User: The target is a DUF3168 domain-containing protein from Amycolatopsis: MELLGPFPDAEDFALALLESAGPTALATPEVIAPPLVVIRRTGGSDDAITDIPRIQVDCYGATRRQAADLAEQCRQLVIASPATGFDHVSIDQSWTESAPVFVPYGDPASQRVTATYRLALRRAR

The starting binder is a nanobody: QVQLVESGGGSAQPGGSLRLSCAVSGSTSNLLSMGWFRQAPGKQRELVARIASRIDFANYADSVKGRFTISRDNGWNTVYLQSNSLKPEDSAVYYCNVSIWRRGRSRPDKYWGQGTQVTVSS

Co-folded model of the target and the binder:
Amino acid sequence: MELLGPFPDAEDFALALLESAGPTALATPEVIAPPLVVIRRTGGSDDAITDIPRIQVDCYGATRRQAADLAEQCRQLVIASPATGFDHVSIDQSWTESAPVFVPYGDPASQRVTATYRLALRRAR
Amino acid sequence: QVQLVESGGGSAQPGGSLRLSCAVSGSTSNLLSMGWFRQAPGKQRELVARIASRIDFANYADSVKGRFTISRDNGWNTVYLQSNSLKPEDSAVYYCNVSIWRRGRSRPDKYWGQGTQVTVSS
């Protein structure tokens, strides 16, 4: 672990935040059964006290409407997340880095909407 | 541990209403969400409604939007599903579900009730 003890697992917090919108996973399965939210940390920064992950959220739907609705639900959960938290960790701030947008996916039976968010995570002590 | 007991199922006429309840016993610290799922014979279990505990957010299946309302008591000891304007395609076993974050686990624990049957006459 790093200098001041472990930062929270950002993917676990994002999963906990977004699981209310639909089924969630931390890796894209070989066979996608919509609806599905795939969450991954794609980077970020920290300053030894605060971890600020970049979180990519891929929403899969059987239709464009289902995928878009799922992505909007995830976006609303992220927007509402500041001043929430659990297990001695809080979300100080959140913002949209890249707004939800349709991104072609090779399987025509699934539609994909991708967004990128930033979460500022702090240990609540 | 967390235990869930559903009630309020039964028979209804088309256009009728039923109110399902789920009593939750055990610790709800680190509760993430409560919800209702349903499963009709020969079909996969599907989400009906879910309510988040830490954010003012509720999610509904398209097939029930405007007809069903999820709610809970202030203590999160009971989650409800008010099921109005019932249709024959709403007939299923309805399951209560809670999602709880447990320390030392990398993903939420999910707990399920035994299910309650809802039958809407055709």

Where do they meet?

Model: The nanobody covers target helices bearing Glu19 and Leu77, and a strand bearing Phe86. Numbering is sequential along each chain, not by an antibody scheme. All structures and binding effects here are computed, not measured.

User: The binder's Ser99, in CDR3, hydrogen-bonds to target Glu19. Does Ser99 to Arg make a poorer binder?

Model: Yes, a far poorer one is predicted, with no reliable pose. Arginine complements the charge but probably cannot fit where serine does.

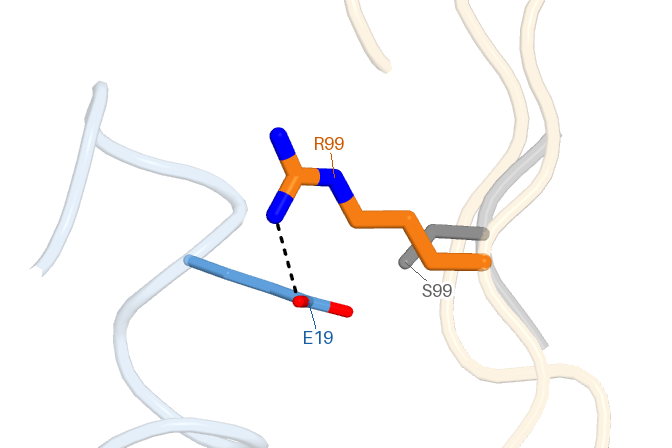
Ser99 to Arg near target Glu19, with the old side chain gray, the new one orange and target residues blue. Dashes in these pictures mark polar contacts in a single prediction; the discussion ignores those that don't recur across predictions.

User: In CDR1, Asn30 grazes target Phe86, and Leu32 rests against target Ala16 and Glu19. How does binding shift with Asn30 to Glu plus Leu32 to Ile?

Model: Upward, in the prediction, making this the baseline. Glu30 hydrogen-bonds to target Asp87's backbone despite their like charges, and Ile32 adds target Phe86 to its contacts. Either mutation could be responsible.

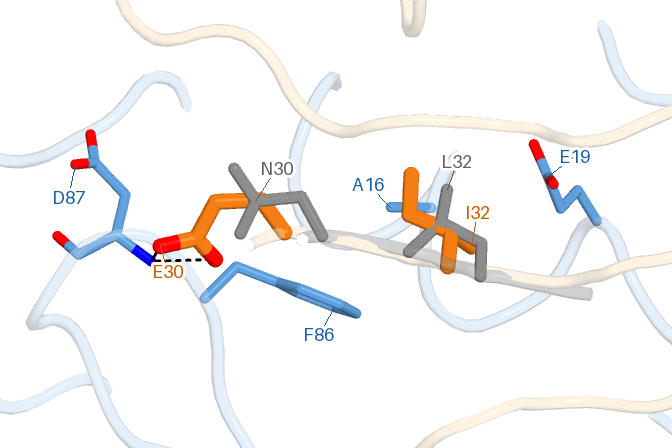
Asn30 to Glu and Leu32 to Ile by target Ala16, Glu19, Phe86 and Asp87.

User: Ser106, in CDR3, brushes target Asp12 and Leu26. Is Ser106 to Ile a gain, a loss or neutral?

Model: A large predicted loss, without a credible pose. A branched side chain may suit this loop poorly.

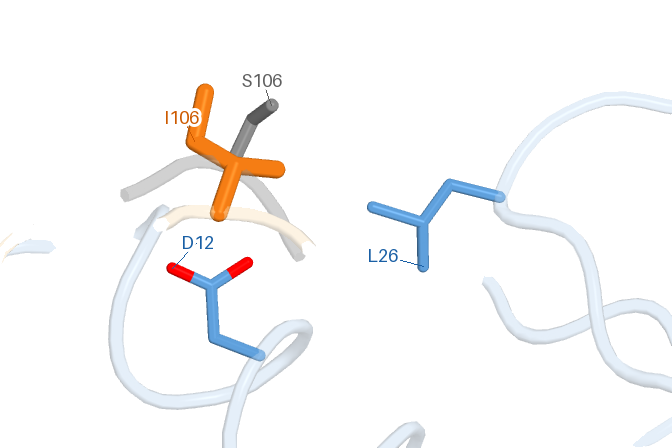
Ser106 to Ile near target Asp12 and Leu26.

User: Neighboring Arg107 only skims target Asp12. Is binding impaired by Arg107 to Met?

Model: Yes, predicted binding is impaired. Methionine merely grazes target Leu15 and Thr24, and the binder's Trp101 loses target Phe13 and Phe86. Positive charge may help near this acidic patch.

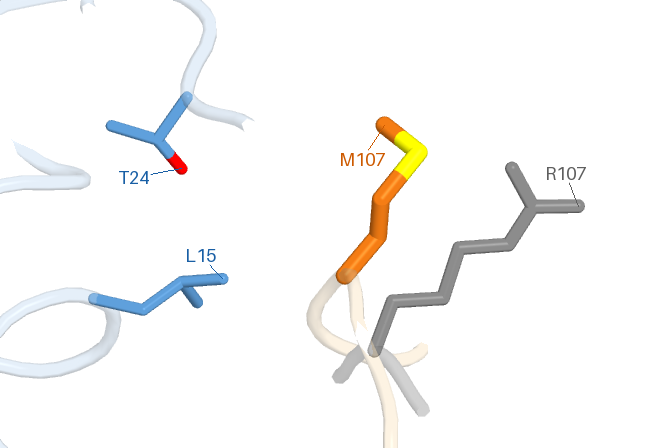
Arg107 to Met by target Leu15 and Thr24, with the old binder laid onto the new pose.

User: Lys110, in CDR3, forms a salt bridge with target Glu19, and Ser106 makes only glancing contact. Does Ser106 to Pro with Lys110 to Arg help or hurt?

Model: It hurts, by prediction. Arg110 keeps the bridge and Pro106 brushes target Leu26, but the binder's Arg103 loses a hydrogen bond to target Asp87's backbone. The two mutations' effects cannot be separated here.

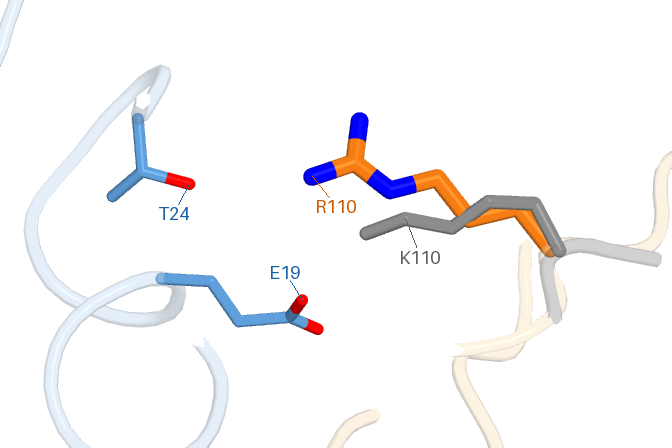
Lys110 to Arg near target Glu19 and Thr24.

User: Trp101, in CDR3, lies against target Asp12, Phe13, Ala16 and Phe86. Does Trp101 to Leu give a poorer binder?

Model: Yes, far poorer in the model, with no dependable pose. Leucine is probably too small to span that largely hydrophobic surface.

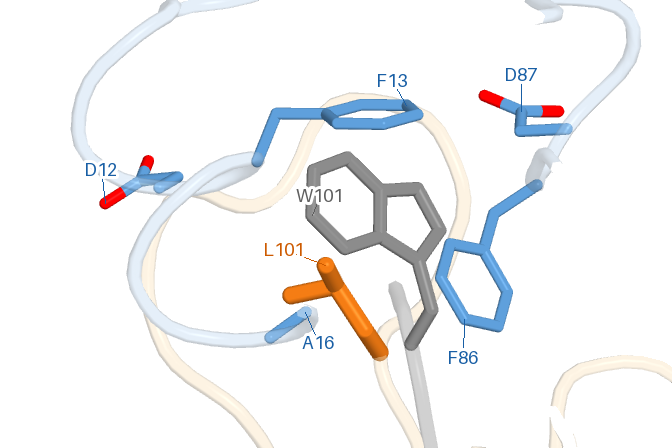
Trp101 to Leu, laid onto the earlier pose, by target Asp12, Phe13, Ala16 and Phe86.

User: Ala52, in CDR2, just reaches target Ser20, and Ser106 still brushes target Asp12 and Leu26. How does binding shift with Ala52 to Ser plus Ser106 to Ile?

Model: Sharply downward, the model predicts, with no convincing pose. Ile106 does that alone, so Ser52's effect is unknown.

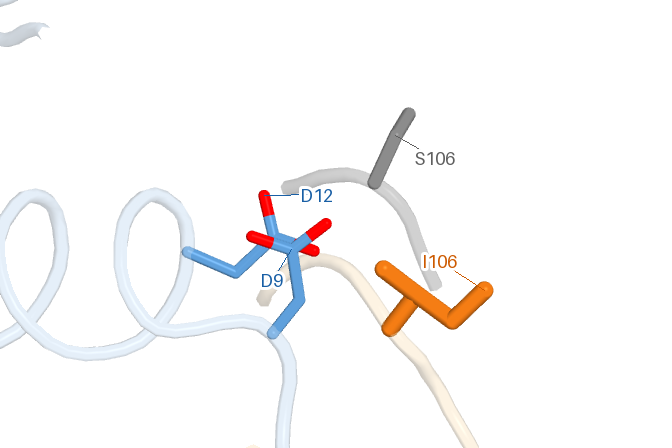
Ser106 to Ile, laid onto the earlier pose, near target Asp9 and Asp12.

User: Asn59, in CDR2, hydrogen-bonds to target Gln73 and the backbone of target Ala21. How would you label Asn59 to Tyr?

Model: A predicted gain, and the new baseline. The ring settles against target Ala21, Gly22 and Pro23, and the binder's framework Leu47 joins it on the last two. This packing apparently outweighs the lost hydrogen bonds.

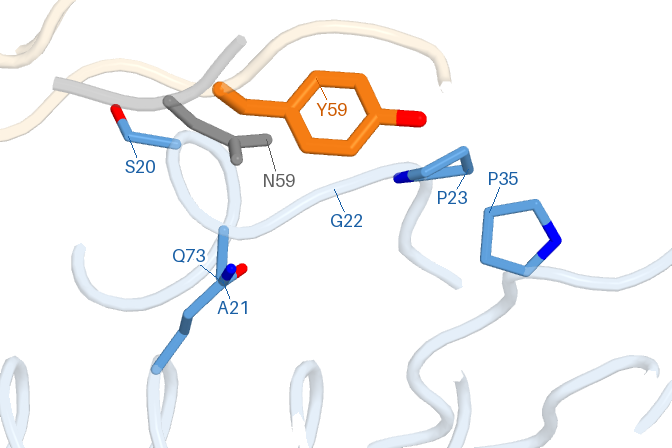
Asn59 to Tyr by target Ala21, Gly22, Pro23 and Gln73.

User: Lys110 still pairs with target Glu19. Is binding impaired by Lys110 to Arg alone?

Model: Not at all; predicted binding is enhanced, and the mutation joins the baseline. Arginine keeps the salt bridge and also leans on target Leu15, which may explain the gain.

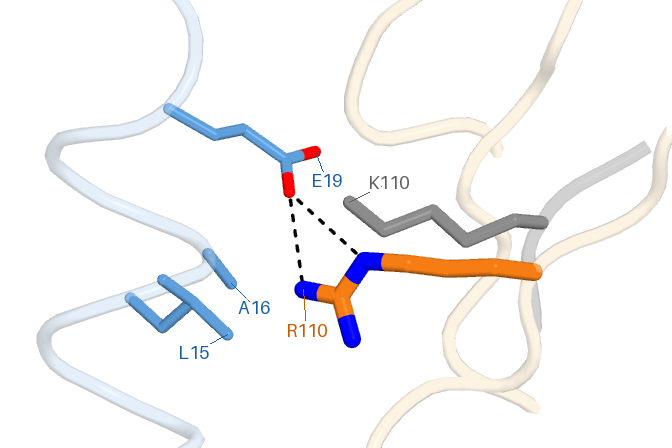
Lys110 to Arg by target Leu15, Ala16 and Glu19.

User: In this baseline, Ser106 makes a backbone-to-backbone hydrogen bond with target Asp9. Does Ser106 to Pro help or hurt?

Model: It is predicted to hurt badly. Proline only grazes Asp9. It lacks an amide hydrogen and restricts the backbone, which probably disfavors this loop arrangement.

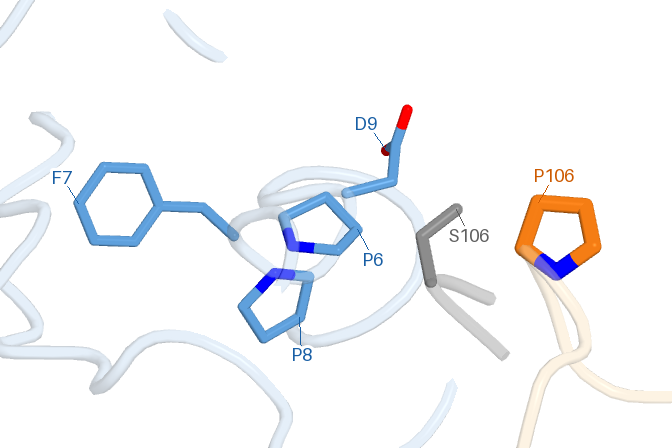
Ser106 to Pro beside target Pro6 through Asp9.

User: Arg107 now forms salt bridges with target Asp9 and Asp12. Is the Arg107 to Met variant a poorer binder here?

Model: Yes, much poorer by prediction, with no trustworthy pose. Neutral methionine cannot replace either bridge, which may be why it costs more than before.

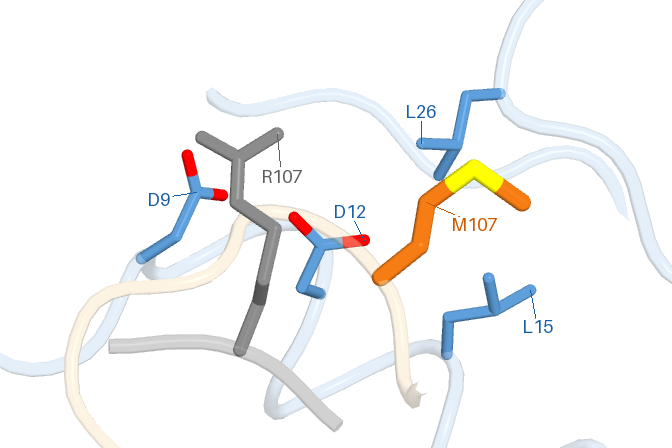
Arg107 to Met, laid onto the earlier pose, near target Asp9 and Asp12.

User: Tyr59 covers target Ala21, Gly22, Pro23 and Pro35, while Arg102, in CDR3, skims target His88. How does binding shift with Tyr59 to Asn plus Arg102 to Glu?

Model: Predicted binding falls steeply, and the pose is uncertain. Losing the ring plausibly contributes, but Glu102's share is unclear.

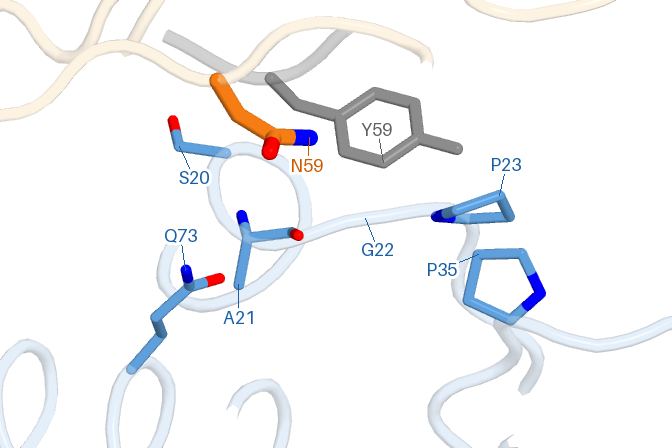
Tyr59 to Asn near target Ala21, Gly22, Pro23 and Pro35.

User: Tyr59 has that same packing, and Arg107 its two bridges. Gain, loss or neutral for Tyr59 to Asn with Arg107 to Met?

Model: A large computed loss. The pose moves, Asn59 regains its old hydrogen bonds, and Met107 just brushes target Leu15 and Thr24. Those bonds seem poor compensation for the ring and the bridges.

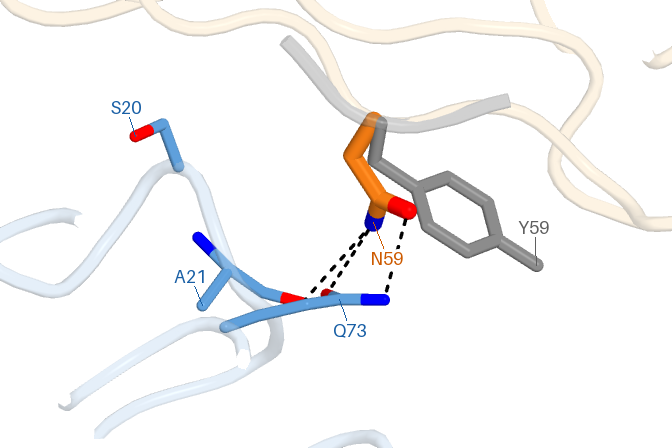
Tyr59 to Asn by target Ala21 and Gln73, with the old binder laid onto the new pose.

User: Ser106 holds target Asp9 through its backbone. Is binding impaired by Ser106 to Asp?

Model: No, predicted binding is about the same, and the baseline stays. Aspartate keeps that bond and touches target Pro6, suggesting that this arrangement does not need serine's hydroxyl.

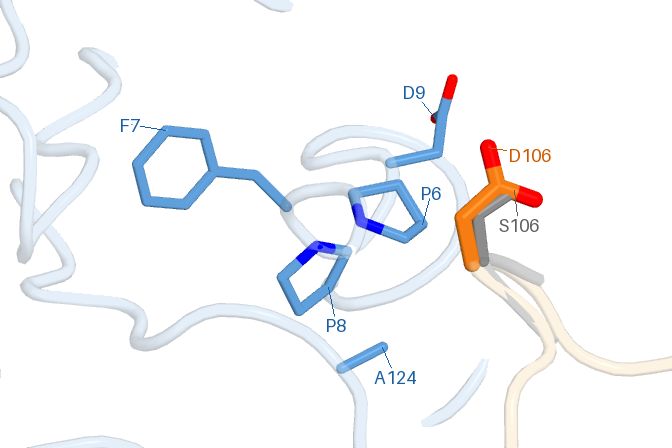
Ser106 to Asp beside target Pro6 through Asp9.

User: Arg107 bridges target Asp9 and Asp12 and lies against the latter. Does Arg107 to Tyr help or hurt?

Model: It hurts greatly in the prediction, leaving no reliable pose. As with methionine, bulk seems no substitute for charge.

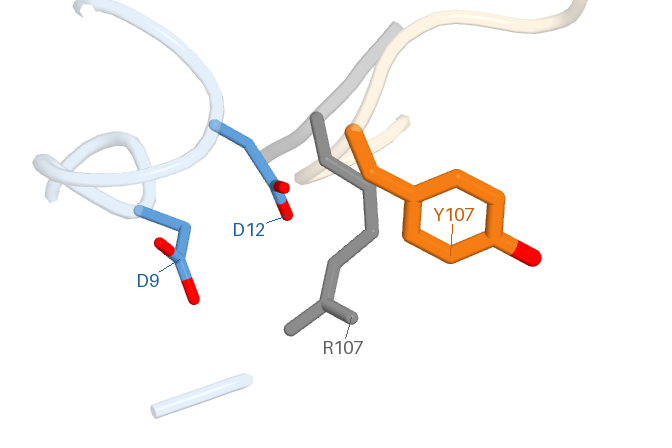
Arg107 to Tyr near target Asp9 and Asp12.

User: Arg103, in CDR3, rests on target His88, and Tyr59 on the target's Pro23 loop. Does Tyr59 to Asn with Arg103 to Glu make a poorer binder?

Model: Yes, a far poorer one is expected, with no settled pose. Every variant restoring Asn59 suffers, so Glu103 cannot be singled out.

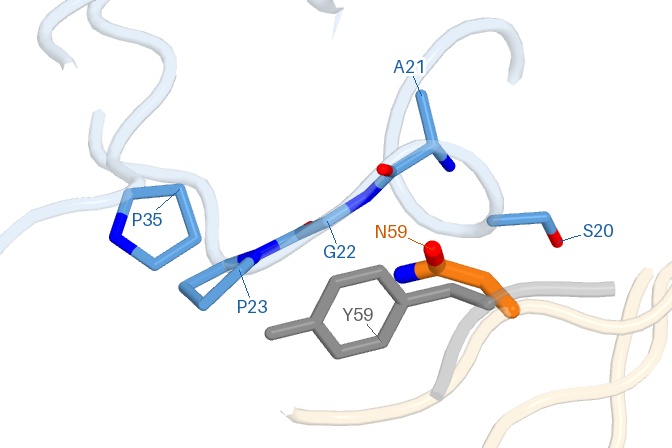
Tyr59 to Asn, laid onto the earlier pose, near target Ala21, Gly22 and Pro23.

User: Arg102 skims target His88, and Ser106 bonds to target Asp9's backbone. How does binding shift with Arg102 to Glu plus Ser106 to Pro?

Model: Upward, by prediction, giving a new baseline. The pose moves and Pro106 sits against target Asp12 and Leu15, while Glu102 has no lasting target contact. Since proline alone is harmful, Glu102 may favor a loop arrangement that accommodates it, though the contacts don't show how.

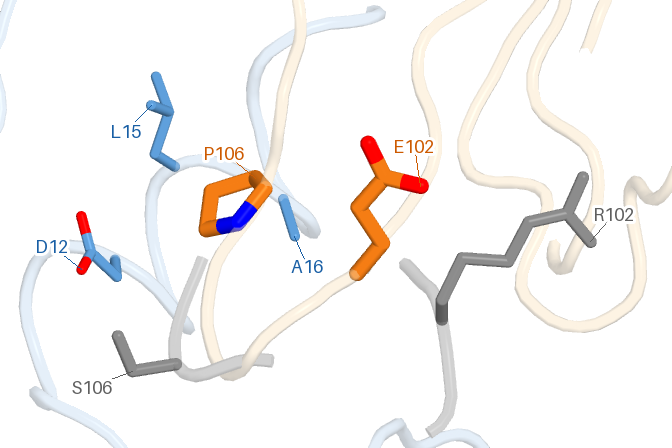
Arg102 to Glu and Ser106 to Pro by target Asp12, Leu15 and Ala16, with the old binder laid onto the new pose.

User: Which design is best overall?

Model: That one, predicted to bind far better than the start, with a confidently modelled interface. It carries Glu30, Ile32, Tyr59, Glu102, Pro106 and Arg110: QVQLVESGGGSAQPGGSLRLSCAVSGSTSELISMGWFRQAPGKQRELVARIASRIDFAYYADSVKGRFTISRDNGWNTVYLQSNSLKPEDSAVYYCNVSIWERGRPRPDRYWGQGTQVTVSS

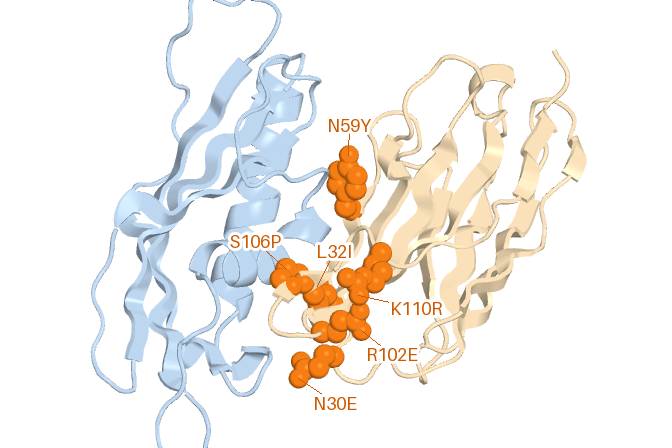
The final complex, with the target pale blue, the binder pale orange and side chains that differ from the start as orange spheres.

User: What does this target want from a binder?

Model: The predictions favor a large aromatic at binder position 101, spanning target Phe13, Ala16 and Phe86, and another at 59, against the Gly22 and Pro23 loop. The binder's Ile32 adds packing on target Ala16 and Phe86, while its Ile55 and Phe57, never varied, cover target Leu77. Target Glu19 takes hydrogen bonds from binder Ser33 and Ser99 and a salt bridge from Arg50.

They also favor positive charge near target Asp9 and Asp12. Binder Arg107 supplies it earlier, and Arg105 bridges Asp12 in the final pose. Arginine at 110 is favored too, although neither it nor Arg107 is among the final pose's main contacts.

They disfavor arginine at 99, leucine at 101, a return to asparagine at 59, neutral replacements at 107 and isoleucine at 106. Proline at 106 is favored only alongside Glu102, so the two are best kept together.